Client: The target is small ribosomal subunit protein bS6 from the Microgenomates group: MNKYDLTMLVKSTEGVEDKMEKLVKALNGKAGRMVEMGKKQLAYPIKKLSEAHYLTWTLELESPSVVQLERKLTVDRDVIRHLLVRNK

The starting antibody Fv is: VH: QVQLVQSGAEVKKPGSSVKVSCKASGYTFILYATHWVRQAPGQGLEWIGVINLYFGILAYNQKFKGRATITADKSTSTAYMELSSLRSEDTAVYYCARGYSETAPFFAFFDVWGQGTLVTVSS VL: QIQLTQSPSSLSASVGDRVTITCSASSSISYLYWYQQKPGKAPKAWIYKASTLQSGVPSRFSGSGSGTDYTLTISSLQPEDFATYYCQQSSSYPRTFGGGTKVEIK

A model of the two together, with the target as the first chain:
Amino acid sequence: MNKYDLTMLVKSTEGVEDKMEKLVKALNGKAGRMVEMGKKQLAYPIKKLSEAHYLTWTLELESPSVVQLERKLTVDRDVIRHLLVRNK
Amino acid sequence: QVQLVQSGAEVKKPGSSVKVSCKASGYTFILYATHWVRQAPGQGLEWIGVINLYFGILAYNQKFKGRATITADKSTSTAYMELSSLRSEDTAVYYCARGYSETAPFFAFFDVWGQGTLVTVSS
Amino acid sequence: QIQLTQSPSSLSASVGDRVTITCSASSSISYLYWYQQKPGKAPKAWIYKASTLQSGVPSRFSGSGSGTDYTLTISSLQPEDFATYYCQQSSSYPRTFGGGTKVEIK
Repeated sequence: MNKYDLTMLVKSTEGVEDKMEKLVKALNGKAGRMVEMGKKQLAYPIKKLSEAHYLTWTLELESPSVVQLERKLTVDRDVIRHLLVRNK
Repeated sequence: QVQLVQSGAEVKKPGSSVKVSCKASGYTFILYATHWVRQAPGQGLEWIGVINLYFGILAYNQKFKGRATITADKSTSTAYMELSSLRSEDTAVYYCARGYSETAPFFAFFDVWGQGTLVTVSS
Repeated sequence: QIQLTQSPSSLSASVGDRVTITCSASSSISYLYWYQQKPGKAPKAWIYKASTLQSGVPSRFSGSGSGTDYTLTISSLQPEDFATYYCQQSSSYPRTFGGGTKVEIK
């Protein structure tokens, strides 16, 4: 397994930690504890929002599972933006 | 080739403002954070703040909040740092640096640095 | 704010010596980064996440540590290693640097 850092920008944190844990487990991965950076004022509107929540995880995933996670996050309406970066 | 090129040296009077530019090339500018760091003569490095356009991040070292303004223009891939109410203690080389790592805007390794811009505030 | 205390602030050593630089954080951090800076030049990225050498960094350099205590070691000092080395943390804002360790060759 490889380690990854996930940053997500979401409108609401409700149910997000549980959803992420289940998703990562279904991909045979491990999710670390979700870290909330709090609700932050955005420097400019993103998808017409002026505020959003920043969330981070350290994840352990196999390479094929990364492709599937990227796909699911990209289409999730609750995820405003995400960035998944391999941790070396 | 990943590169950060800064505007030229400036000499300023106390009480005035300076705006330093940092043009990025060779990478997708909006995805990476741009940090500003200064170094007074013979001194260490001091972080001023950061901007990341993709996540809408703008944060300042509290020491500079109220005097520092960091902006960016995605159309020109250029970041700016403006420091107002200049004092002699603001004499320093000002660097821009790309924040890269697998840890997006919150955990940053400064993997590429600009050449530095000397700002001299003469009393 | 997380303070990083580097030790020593300066040192002189001979070519071939083993040199160790320490960086202590005021509270636990996830990863520490190191930069090399030569006089009149911008810092260069040197060691990523405490122990991973950047491309082009000679293998005589190594980094280690976790939590609050970190080291940078040069196993056999060379003339081109004359520089100031800075540690840096990104676990919280503001980002902070150590005070630097100036390495001089005797």

Consultant: Every structure and binding outcome here is predicted, and none is measured.

Client: Numbering sequentially along each chain, what does tyrosine in place of heavy-chain Phe55 do?

Consultant: This CDR-H2 phenylalanine lies against target Thr7, Leu9, Tyr54, Arg81, His82 and Leu83. The mutant ranks far worse than the start, with no reliable docking. The added hydroxyl probably fits poorly in this partly hydrophobic site.

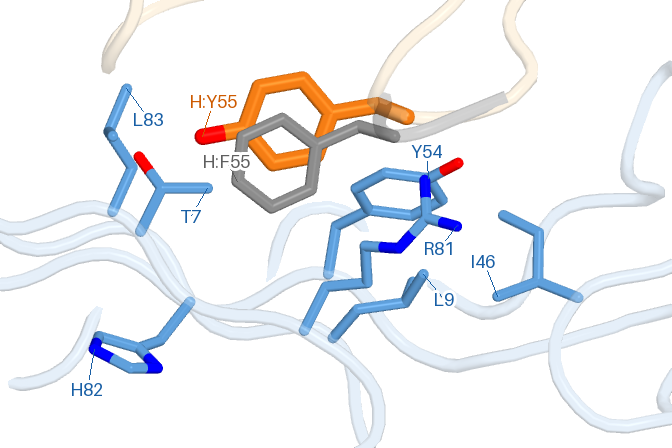
Tyrosine (orange) in place of heavy-chain Phe55 (gray), with target residues including Thr7, Leu9 and Leu83 in blue. Here and below, any dashes link polar atoms that lie close in one sampled model; some don't hold up in repeat predictions, and the text doesn't count them.

Client: And lysine in place of heavy-chain Tyr54?

Consultant: The tyrosine touches and hydrogen-bonds to target Arg81 and His82. Predicted affinity falls sharply, and the binder's placement becomes uncertain. Losing the ring and bringing positive charge near Arg81 may both hurt.

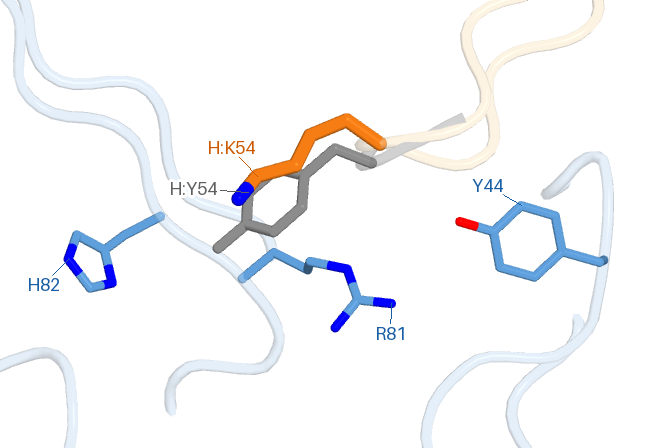
Lysine in place of heavy-chain Tyr54, beside target Tyr44, Arg81 and His82.

Client: What about alanine in place of heavy-chain Gly56?

Consultant: Glycine makes a backbone-to-backbone hydrogen bond with target Ala43. This mutant ranks far better and becomes the running best. Alanine keeps the bond and nestles against target Leu42, Ala43, Tyr44 and Ile46, its methyl probably filling a small hollow beside that loop.

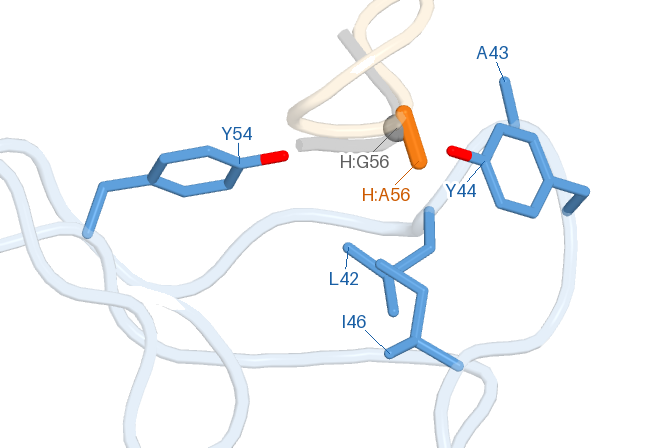
Alanine in place of heavy-chain Gly56, with target Leu42, Ala43, Tyr44 and Ile46.

Client: In CDR-H3, how does glycine in place of heavy-chain Glu102 fare?

Consultant: Glutamate rests on target Val85. Predicted binding is essentially unchanged, so it stays. The binder shifts and glycine makes no lasting contact, suggesting that the glutamate contributes little.

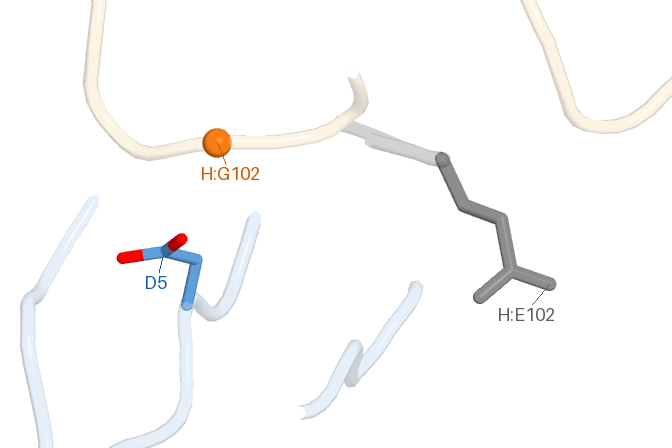
Glycine in place of heavy-chain Glu102, near target Asp5, with the old binder overlaid on the new pose.

Client: And phenylalanine in place of heavy-chain Ala56?

Consultant: Alanine sits against the target loop from Leu42 to Ile46. The mutant ranks far lower than the running best. The ring reaches target Leu9 and Arg81 but leaves Leu42, while CDR-H3 loses contact with target Val85 and Thr56. It is probably too bulky.

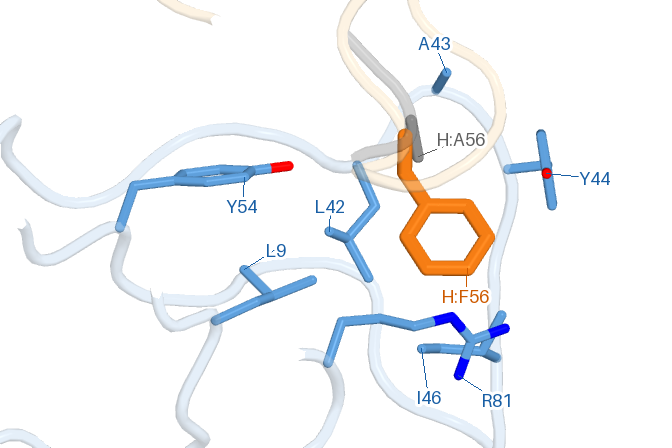
Phenylalanine in place of heavy-chain Ala56, among target Leu9, Tyr44, Ile46 and Arg81.

Client: What happens with tyrosine in place of heavy-chain Phe106?

Consultant: This CDR-H3 ring covers target Met37, Tyr54 and Thr56. Predicted binding is reduced. Tyrosine retains Met37 and Tyr54 but loses Thr56, perhaps because its hydroxyl is awkward to bury there.

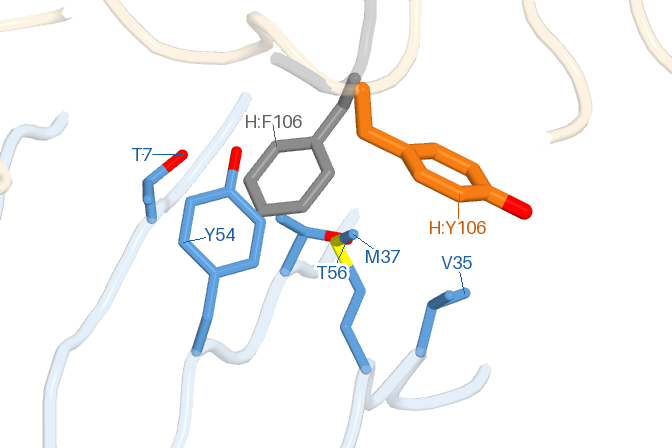
Tyrosine in place of heavy-chain Phe106, with target Met37, Tyr54 and Thr56.

Client: How about isoleucine in place of heavy-chain Ala108?

Consultant: This CDR-H3 alanine has no consistent target contact. The mutant ranks worse. Isoleucine has none either, though heavy-chain Ala104 now meets target Thr56. The contacts do not explain the drop.

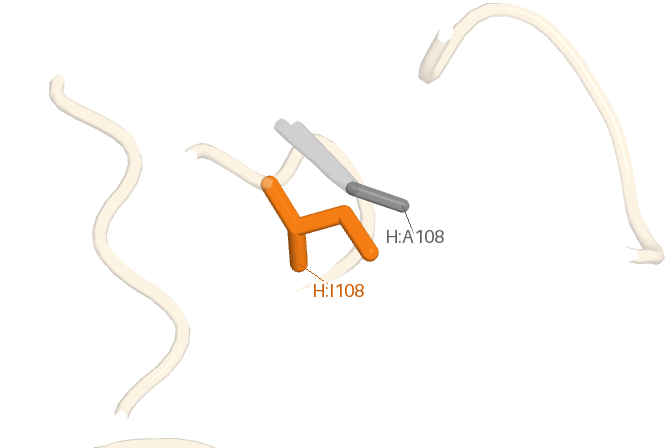
Isoleucine in place of heavy-chain Ala108, with no target residue close enough to show.

Client: And threonine in place of heavy-chain Tyr54?

Consultant: In the running best, tyrosine lies along target Arg81 and hydrogen-bonds to the backbone of His82. Predicted affinity falls steeply, and no dependable binding arrangement emerges. Since uncharged threonine fares like lysine, losing tyrosine's ring and hydroxyl reach is the likely shared cause.

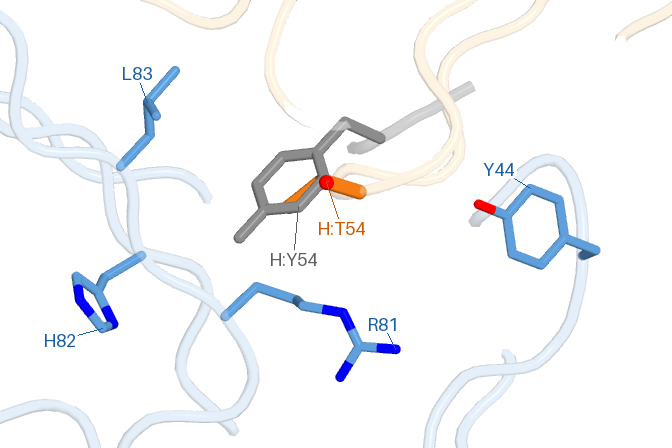
Threonine in place of heavy-chain Tyr54, beside target Arg81, His82 and Leu83.

Client: What does glutamine in place of heavy-chain Phe55 do?

Consultant: Phenylalanine contacts target Thr7, Leu9, Tyr54, His82 and Leu83. The mutant ranks far lower, with its position on the target unresolved. Together with the tyrosine result, this suggests that the site disfavors polar groups.

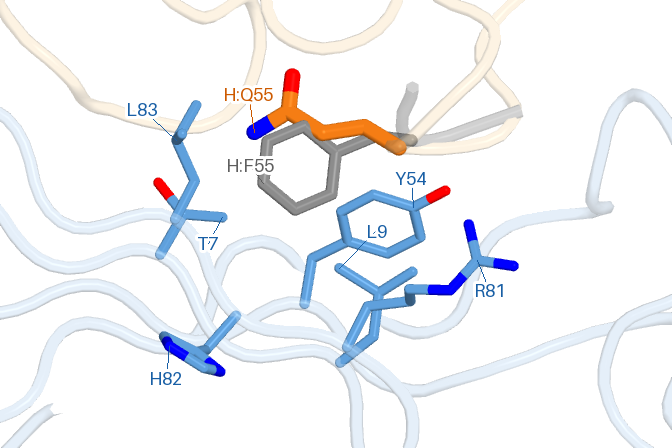
Glutamine in place of heavy-chain Phe55, among target Thr7, Leu9, Tyr54 and Leu83.

Client: And proline in place of heavy-chain Glu102?

Consultant: Glutamate's partner is target Val85. Predicted binding is improved, making this the running best. Proline leans on target Leu83. Heavy-chain Phe106 trades target Thr56 for Lys40, and heavy-chain Phe107 reaches target Met37. Glycine removes the charge without benefit, so proline's nonpolar ring or its stiffening of the loop probably matters.

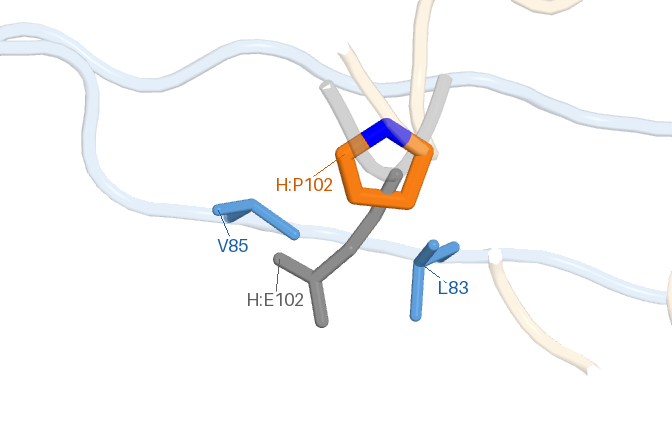
Proline in place of heavy-chain Glu102, with target Leu83 and Val85.

Client: How does phenylalanine in place of heavy-chain Ile57 compare?

Consultant: This CDR-H2 isoleucine touches target Tyr54. The mutant ranks about level, so isoleucine stays. The ring keeps that contact and adds target Met37, suggesting that extra bulk fits but offers little.

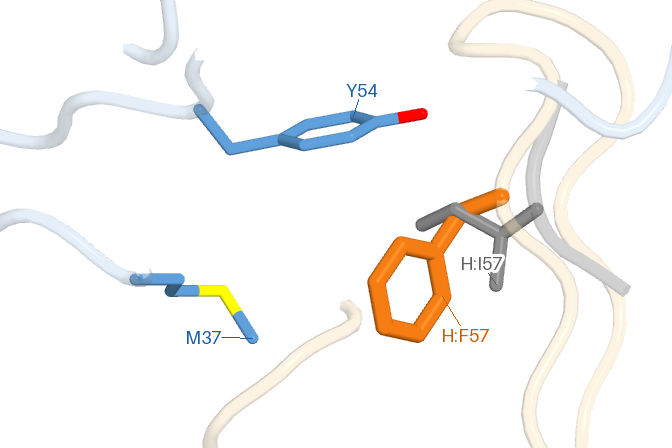
Phenylalanine in place of heavy-chain Ile57, beside target Met37 and Tyr54.

Client: What about methionine in place of heavy-chain Ala56?

Consultant: Alanine now touches target Leu42 and Tyr44 and bonds to the Ala43 backbone. Predicted binding is greatly reduced. Methionine keeps all of these and adds target Ile46, so contacts alone do not explain it. As with phenylalanine, crowding is plausible.

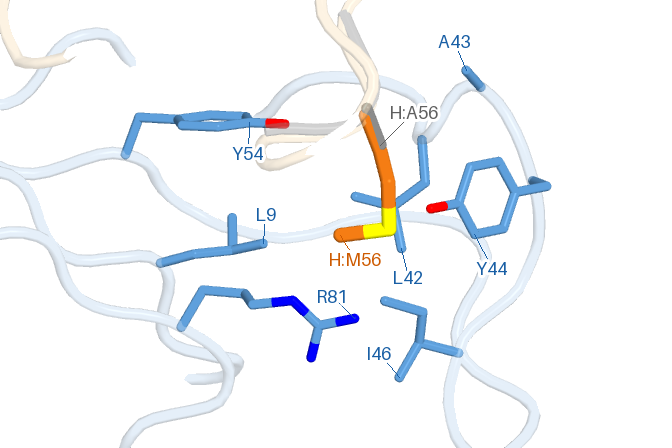
Methionine in place of heavy-chain Ala56, with target Leu42, Ala43, Tyr44 and Ile46.

Client: And glutamine in place of heavy-chain Ala104?

Consultant: This CDR-H3 alanine only grazes target Thr7. Predicted affinity holds about steady, and the substitution is not kept. Glutamine merely brushes target Asp5, so neither side chain seems to contribute much.

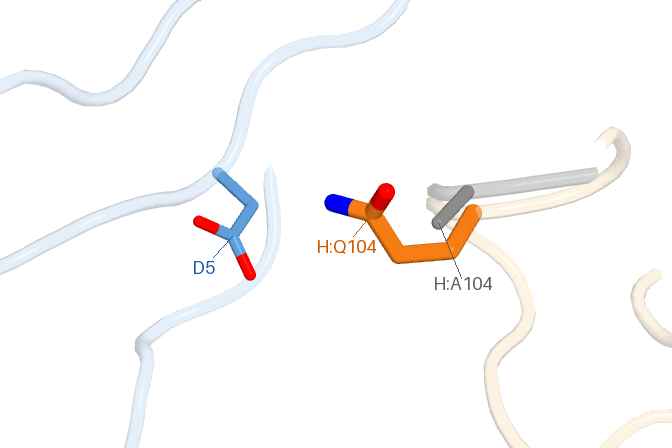
Glutamine in place of heavy-chain Ala104, near target Asp5.

Client: What happens with aspartate in place of heavy-chain Phe107?

Consultant: This CDR-H3 ring rests against target Met37. The mutant ranks higher and becomes the running best. Aspartate makes no persistent target contact, leaving the gain unexplained by the interface. A polar residue may simply suit this part of the loop.

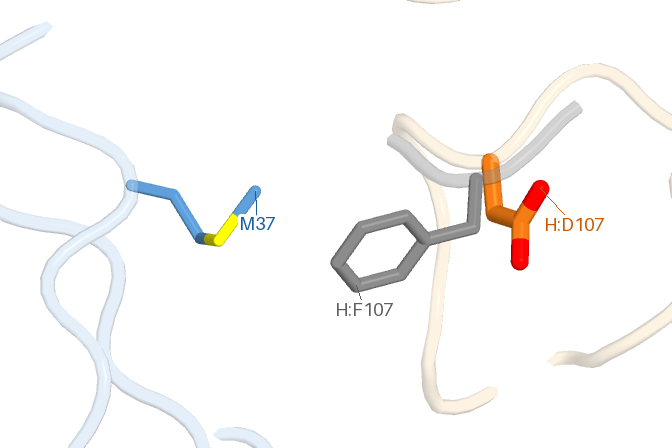
Aspartate in place of heavy-chain Phe107, near target Met37.

Client: And alanine in place of heavy-chain Gly99?

Consultant: This glycine, at the base of CDR-H3, has no stable target contact. Predicted binding is about the same, so glycine stays. Alanine has none either, and a new contact between heavy-chain Pro105 and target Thr7 apparently adds little.

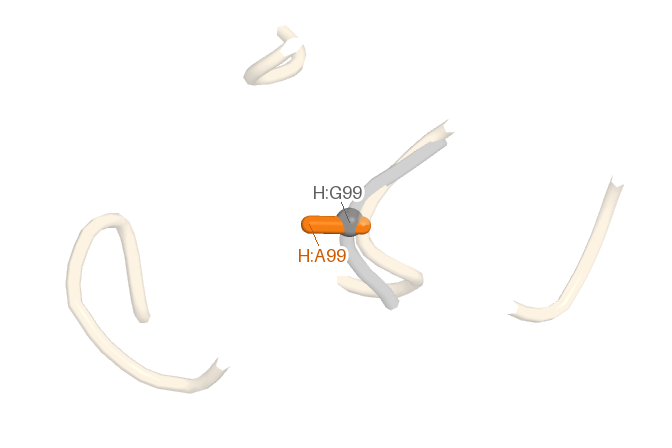
Alanine in place of heavy-chain Gly99, with no target residue close enough to show.

Client: Which design ranks best overall?

Consultant: The one whose heavy chain has alanine in place of Gly56, proline in place of Glu102 and aspartate in place of Phe107: VH: QVQLVQSGAEVKKPGSSVKVSCKASGYTFILYATHWVRQAPGQGLEWIGVINLYFAILAYNQKFKGRATITADKSTSTAYMELSSLRSEDTAVYYCARGYSPTAPFDAFFDVWGQGTLVTVSS VL: QIQLTQSPSSLSASVGDRVTITCSASSSISYLYWYQQKPGKAPKAWIYKASTLQSGVPSRFSGSGSGTDYTLTISSLQPEDFATYYCQQSSSYPRTFGGGTKVEIK

It ranks far better than the start, with a confidently predicted interface formed by heavy-chain residues. The light-chain sequence is unchanged.

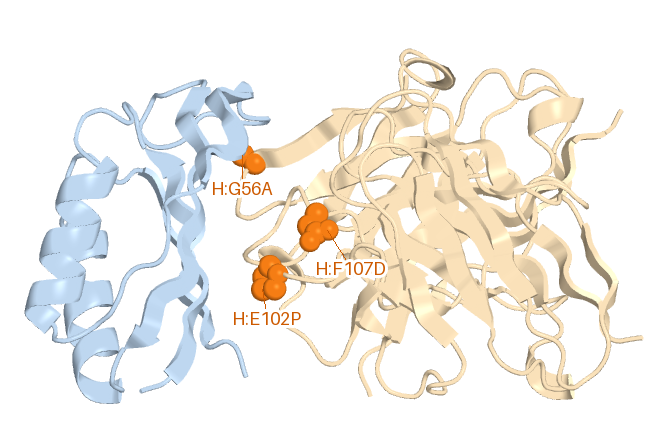
The whole final complex, with the target pale blue, the binder pale orange and side chains that differ from the start as orange spheres.

Client: So what does this target want from a binder?

Consultant: The predictions favor a closely fitted CDR-H2. Heavy-chain position 54 calls for tyrosine against target Arg81 and His82, and position 55 for phenylalanine over the target's strands at Thr7, Leu9, Tyr54 and Leu83. Heavy-chain position 56 suits alanine, small enough to sit by target Leu42 and Tyr44 while its backbone bonds to Ala43.

In CDR-H3, they favor heavy-chain Pro102 against target Leu83, heavy-chain Phe106 against target Met37, Lys40 and Tyr54, and aspartate over phenylalanine at heavy-chain 107. Heavy-chain positions 57, 99 and 104 tolerate the substitutions tried.

On the same chain, the predictions argue against losing tyrosine at 54, adding polar groups at 55 or 106, and placing large side chains at 56 or isoleucine at 108.